Nanobody variants against a fungal ABM domain

The target was an ABM domain-containing protein from leotiomyceta.

Target sequence: MGYVQRDAEGFVIGLEVPEDEFCVYGTIHAYPEHADALEAVYAQTNQLAKSEPGTLQYCISRDPDDATLFHMFEQYAGRAAFEQHNAQPIIQKLIQDQLFKGVKAVIVKPIPAPASAAR

Starting nanobody, numbered sequentially along the chain: QLQLQESGPGLVKPSETLSLTCTVSGGWSLYGVFAYSWIRQPPGKGLEWIGHITDFETTDYNPSLENRVTISVDTSKNQFSLKLSSVTAADTAVYYCARIRLLRGEPPKLDYRGQGTLVTVSS

Computed backbone of the complex, before any changes:
């Protein structure tokens, strides 16, 4: 059983995340008439994420060939950090305003660092 | 796995209030606006939408029922509820809870539906 439940088109409709560190890779699918507004929001959240405790990496980018497509790479210390990130008013507002139709994503764990005698 | 389960009395007297609860298990909504909906099917008839409430507590009710319907949500308990007042025999039906994803400019997409619970209005 995976972390992500998806509809027939592959959009996320249910999500469980690990208690410990994990990554999110995916795409955000904007409505065409709202894609510029969505970019403006992600410009802000890319900056805000730099000071969020437990948000280890966060980078949202706009596809150079498809103006409605955004690429996301995010890494969180665990469920608590992910929930805190998504509870922010700026994130809740972009969802409530329906700037995008949906997200396609995978939840994966980072490959562990190698054991080393040189530690 | 996301699952929805209806609960509540199966028998309600005329003029009283029908009260149902839906428990959502296996994850709450993210990455979209989801509506938590009540639908019913009277015996021998088609499905009738009753109404919904969103994660942001915005409600929308079937105009033919709106004077008698209240839908509420408690996301901390992963539950939403239906109250239908002043019931008559015409309100006898199988009642389903459902989760629907709201989309701009498109019909809503049904994600999940509970198994349904029969409510009979009878003396």
């Amino acid at each position: 059983m995976g972390y992500v439940q998806r509809d027939a088109e592959g959009f996320v409709i249910g999500l469980e995340v690990p208690e410990d560190e994990f990554c999110v890779y995916g795409t955000i699918h904007a409505y065409p008439e709202h894609a510029d507004a969505l970019e403006a929001v992600y410009a802000q959240t890319n900056q805000l994420a730099k000071s969020e405790p437990g948000t280890l990496q966060y980078c949202i980018s706009r596809d150079p060939d498809d103006a409605t497509l955004f690429h996301m790479f995010e890494q969180y210390a665990g469920r608590a950090a992910f929930e805190q990130h998504n509870a922010q008013p700026i994130i809740q507002k972009l969802i409530q305003d329906q700037l995008f139709k949906g997200v396609k994503a995978v939840i994966v764990k980072p490959i562990p660092a190698p054991a080393s005698a040189a530690r | 796995q996301l699952q929805l389960q209806e609960s509540g009395p199966g028998l309600v007297k005329p003029s009283e209030t029908l009260s149902l609860t839906c428990t959502v298990s296996g994850g709450w909504s993210l990455y979209g606006v989801f509506a938590y909906s009540w639908i019913r099917q009277p015996p021998g008839k088609g499905l009738e939408w009753i109404g919904h409430i969103t994660d942001f507590e915005t409600t929308d009710y079937n105009p033919s029922l709106e004077n008698r319907v209240t839908i509420s949500v408690d996301t901390s308990k992963n539950q939403f509820s239906l109250k239908l007042s002043s019931v008559t025999a015409a309100d006898t039906a199988v009642y389903y809870c459902a989760r629907i994803r709201l989309l701009r400019g498109e019909p809503p997409k049904l994600d999940y539906r509970g198994q349904g619970t029969l409510v009979t209005v009878s003396s």

All structures and binding effects here were computed rather than measured, and they may be mistaken.

Trial 1, L102D/L103I in CDR3, scored below the starting design, which served as the first baseline. Binder Leu102 had made a backbone hydrogen bond to target Gln98, whereas Asp102 only grazed that residue. Position 103 made little contact in either form. Nearby, binder Arg104 lost its bond to the Gln98 backbone, suggesting that the pair unsettled this stretch of the loop.

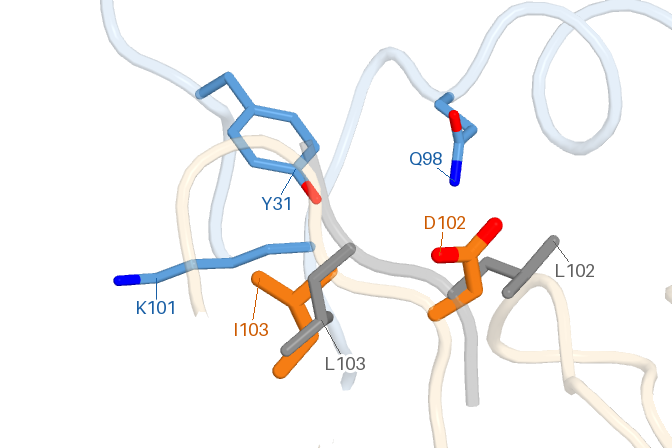
L102D/L103I, with old side chains in gray, new ones in orange, and target Tyr31, Gln98 and Lys101 in blue. Throughout, dashed lines are the polar contacts of just the one model drawn; the text counts only contacts that most of the models share.

In trial 2, the CDR3 pair R101W/E106W was computed to be strongly unfavorable. Binder Arg101 had formed a salt bridge with target Asp7, and binder Glu106 with target Lys101. Bulky, neutral tryptophan can replace neither charge, but the variant had no reliably modelled pose, so the cause remained uncertain.

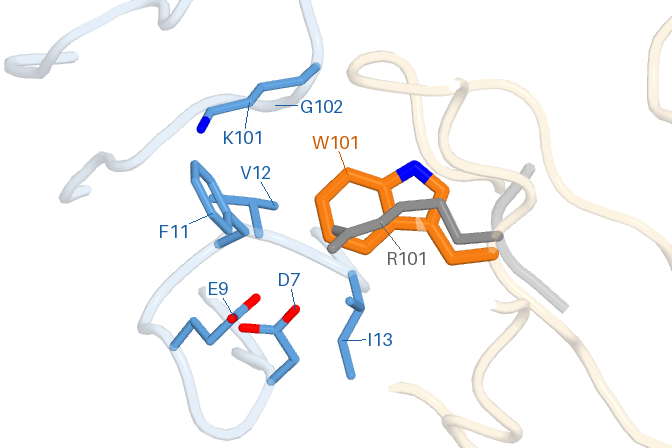
R101W beside target Asp7, Glu9, Phe11 and Ile13.

Trial 3 combined Y31R/R101Y and scored far below the baseline. In CDR1, binder Tyr31 had rested against target Val12, Leu15 and Val103. Arginine plausibly suited that hydrophobic patch poorly, while tyrosine at 101 removed the charge facing target Asp7. The variant could not be placed with confidence, and neither mutation could be blamed alone.

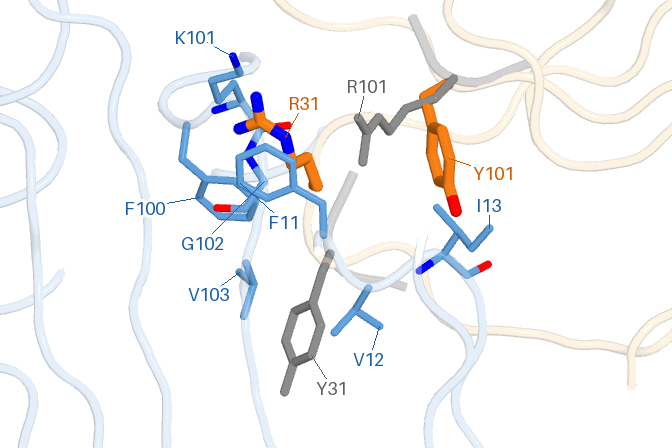
Y31R/R101Y laid onto the baseline pose, near target Phe11, Val12, Ile13 and Val103.

The CDR1 mutations of trial 4, G26N/V33W, were computed to be unfavorable. Binder Asn26 lost the faint contacts that glycine had made with target Gln5 and Glu16. Binder Val33 had lain against target Ile95, Gln96 and Gln98. Tryptophan left Gln96, reached Phe100 and Lys101, and hydrogen-bonded to the Ile95 backbone. Its wider reach did not make the pair beneficial.

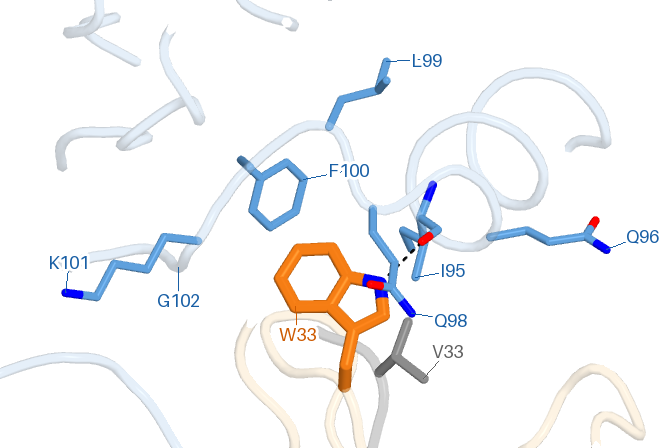
V33W among target Ile95, Gln96, Gln98, Phe100 and Lys101.

Trial 5, W28F/D55N, scored above the baseline and replaced it. In CDR1, binder Trp28 had only brushed target Leu15, but Phe28 formed a backbone-to-backbone hydrogen bond with it. The smaller ring may have let the main chains approach. Binder Tyr31 also gained contact with target Phe100. Position 55 in CDR2 had no stable contact before or after, although a contribution from it could not be excluded.

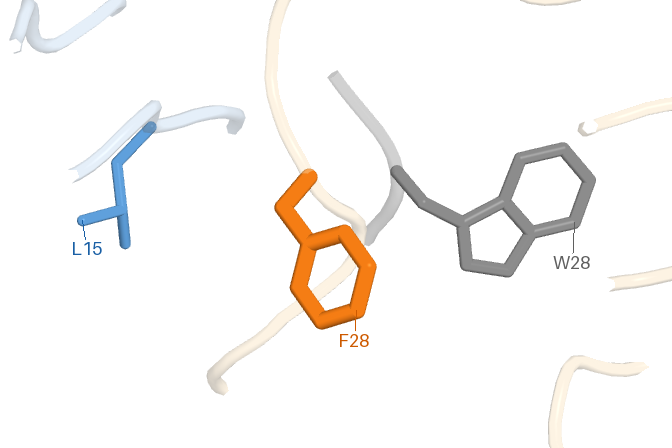
W28F next to target Leu15.

With Y31R/R104S, trial 6 scored far below the new baseline. Binder Arg104 in CDR3 had packed against target Tyr31, His34 and Gln98 and hydrogen-bonded to the backbones of Asp97 and Gln98. Serine was probably too short to do the same, and the other mutation again put a charge where the binder faced a hydrophobic patch. No dependable pose emerged to support either explanation.

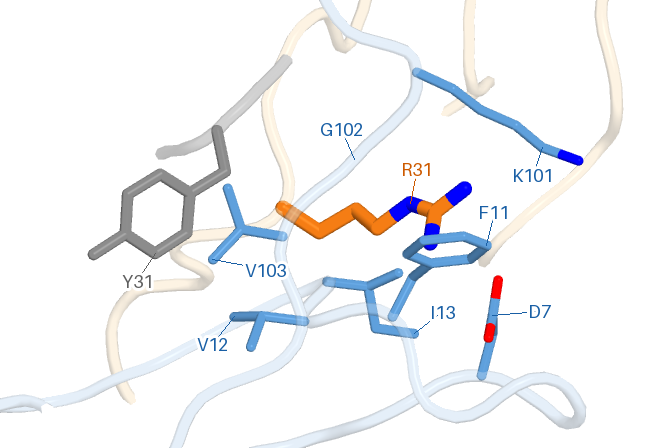
Y31R laid onto the baseline pose, near target Phe11, Val12, Ile13 and Val103.

Trial 7 made the single CDR1 mutation F34L, which was computed to be favorable and was carried forward. Neither the baseline's Phe34 nor the new leucine touched the target steadily. Elsewhere, target Phe82 exchanged contact with binder Leu30 for contact with binder Phe28. The contacts did not clearly explain the gain, though a smaller side chain may have let the loop settle differently.

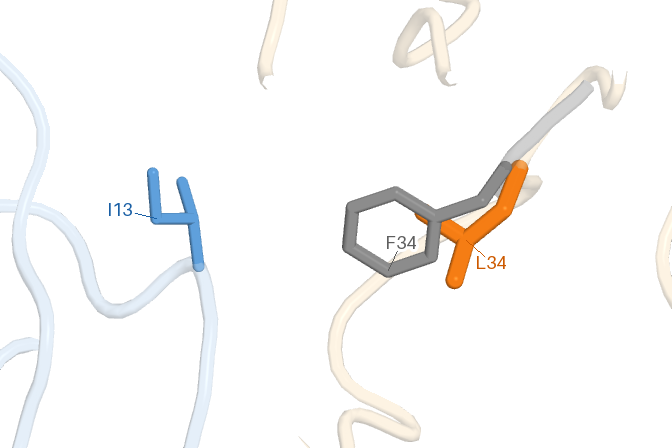
F34L near target Ile13.

In trial 8, Y31R/G32A scored below the baseline. Binder residue 31 left target Val12, Leu15, Phe100 and Val103, and as arginine it formed a salt bridge with Glu74 and hydrogen bonds to Tyr76 and Asn86. Binder Ala32, like glycine, only skimmed target Ile95. The new polar bonds apparently did not repay the lost aromatic packing, perhaps because burying a charge means stripping away its water.

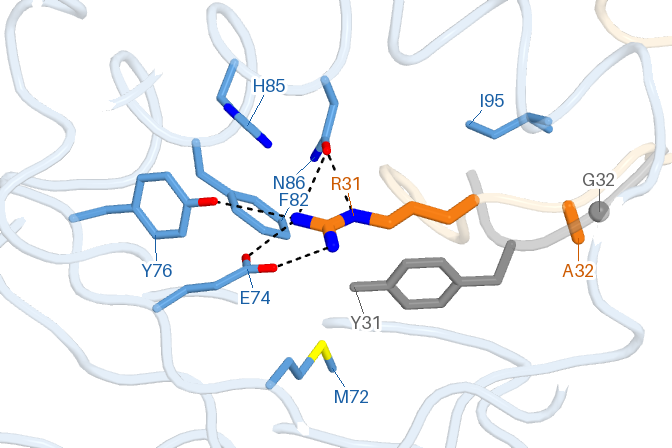
Y31R/G32A with target Glu74, Tyr76, Asn86 and Ile95.

Trial 9, R99K/L103Y in CDR3, was computed to be strongly unfavorable. Binder Arg99 had hydrogen-bonded to the backbone of target Ile13, while lysine kept the charge but held no lasting contact. Binder Tyr103 gained packing against target Lys101, which leucine had scarcely reached. Arginine's length and branched hydrogen-bonding group may have mattered more than charge, although the mutations were not tested separately.

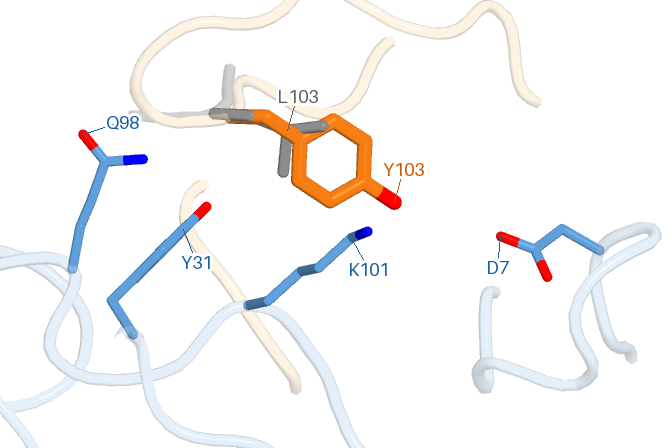
L103Y beside target Tyr31, Gln98 and Lys101.

V33I/E106D, in trial 10, scored about level with the baseline and was not retained. Binder Ile33 preserved valine's packing against target Gln96 and Gln98. Shortening binder Glu106 to aspartate broke the salt bridge to target Lys101, suggesting that this bridge was dispensable or that its loss was offset elsewhere.

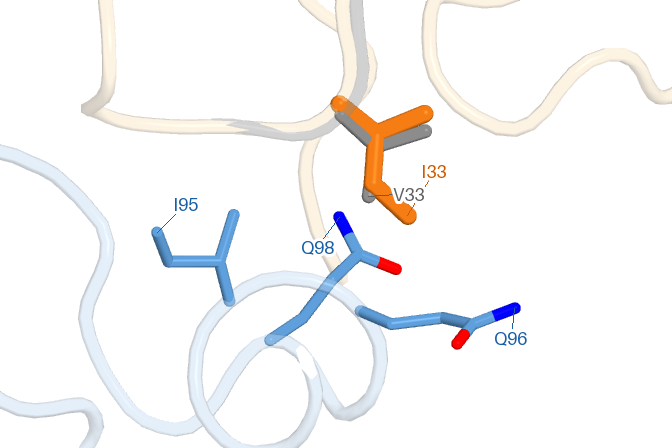
V33I with target Ile95, Gln96 and Gln98.

Trial 11 tested V33G alone, and it scored far below the baseline. Without a side chain, binder residue 33 lost target Gln96 and hardly met Gln98, while binder Tyr31 lost contact with target Val103. Valine probably both filled space at the interface and restrained CDR1, whereas glycine allows a loop much more freedom.

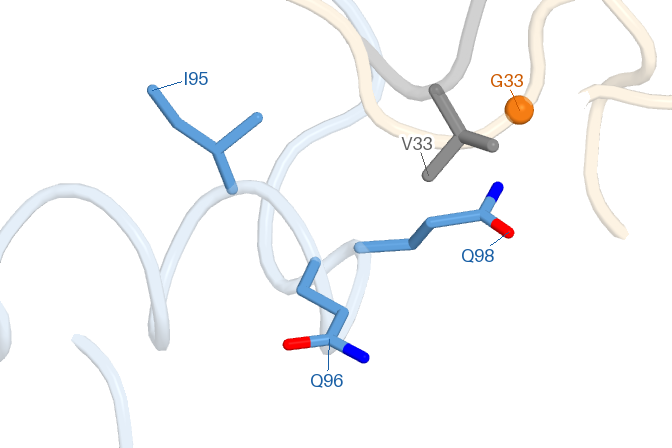
V33G with target Ile95, Gln96 and Gln98.

For trial 12, V33M/R104Y was computed to be strongly unfavorable. Binder Met33 still lay against target Gln96 and Gln98. Binder Tyr104 kept the backbone bond and packing with target Tyr31 and reached Glu33, but gave up arginine's contacts with His34, Asp97 and Gln98. The salt bridge from binder Glu106 also disappeared. These losses pointed toward position 104 without ruling out a cost from methionine.

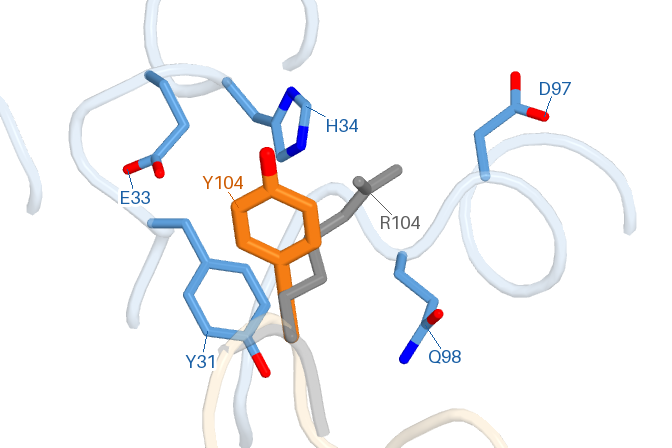
R104Y among target Tyr31, Glu33, His34, Asp97 and Gln98.

Trial 13 introduced S29F/D60N, which scored above the baseline and was kept. In CDR1, binder Ser29 had made only glancing contact with target Ile13, whereas Phe29 packed against Val12 and Ile13. Its neighbors Phe28 and Leu30 gained packing with target Leu15, and Phe28 also reached Val17. Position 60 in CDR2 made no steady contact in either form. Better coverage of hydrophobic surface was the likely explanation, although S29F was never isolated.

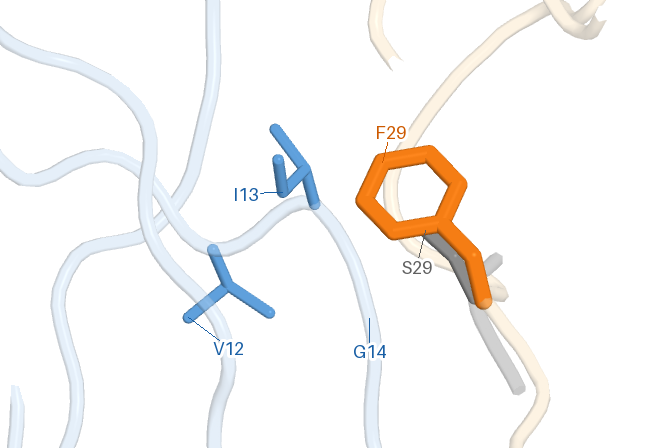
S29F beside target Val12, Ile13 and Gly14.

In trial 14, Y112L at the end of CDR3 was computed to be roughly neutral, leaving the baseline unchanged. Binder Tyr112 had hydrogen-bonded to target Gln5 and rested against Gln5 and Ile13, while leucine merely brushed Gln5. Those contacts may have been worth little, or new packing between binder Leu2 and target Gly14 may have compensated.

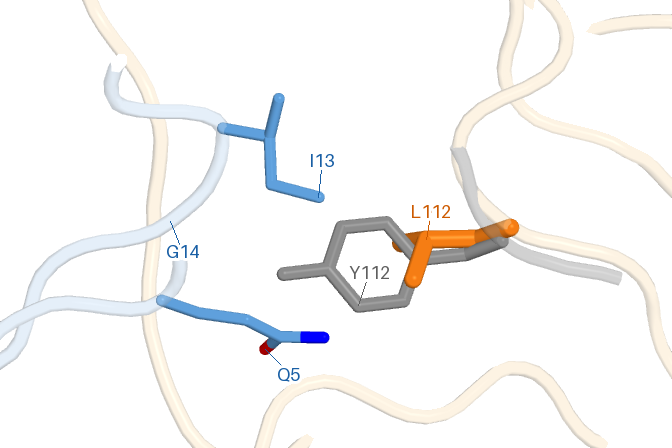
Y112L near target Gln5, Ile13 and Gly14.

Trial 15, G32Y/Y112L, scored below the baseline. Binder Gly32 had made little contact, but Tyr32 packed against target Val12 and Gly102 and hydrogen-bonded to the Val12 backbone. Meanwhile, binder Leu112 had no stable contact, and binder Phe28 lost its packing with target Leu15 and Val17. Since Y112L alone had been about neutral, the added ring at 32 was the likelier cause, perhaps by shifting CDR1.

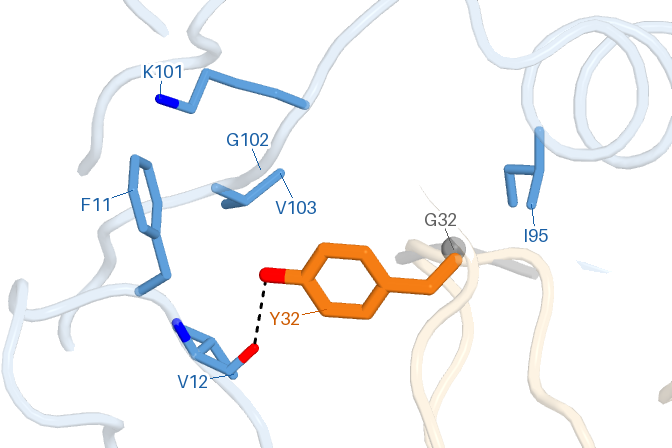
G32Y among target Val12, Ile95 and Gly102.

The best design overall came from trial 13. It carried W28F/S29F/F34L/D55N/D60N, scored far above the start, and had a confidently predicted interface.

Final sequence: QLQLQESGPGLVKPSETLSLTCTVSGGFFLYGVLAYSWIRQPPGKGLEWIGHITNFETTNYNPSLENRVTISVDTSKNQFSLKLSSVTAADTAVYYCARIRLLRGEPPKLDYRGQGTLVTVSS

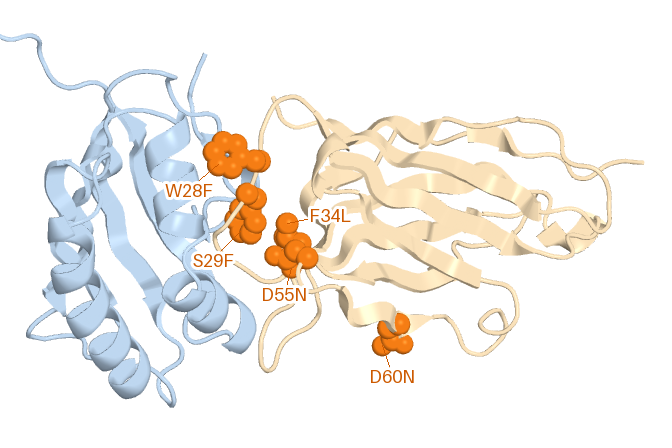
The final complex, with the target in pale blue, the binder in pale orange, and side chains that differ from the start as orange spheres.

Against this target, the predictions favored a hydrophobic CDR1. Binder Phe28, Phe29, Leu30 and Tyr31 together covered target Val12, Ile13, Leu15, Phe82 and their surroundings, with a main-chain bond from position 28 to Leu15. The preferred loop also had glycine at 32, a compact branched side chain at 33 against target Gln96 and Gln98, and leucine at 34. In CDR3, the predictions favored keeping Arg99 for the target's Ile13 backbone, Arg101 for its Asp7, and Leu102 and Arg104 for its loop around Gln98, though that evidence came from paired mutations. Binder Glu106 and Tyr112 appeared more tolerant of change. The clearest thing to avoid was glycine at 33. The predictions also went against variants that put arginine at 31, placed large rings at 32 or 33, or replaced those CDR3 arginines, even when new contacts formed.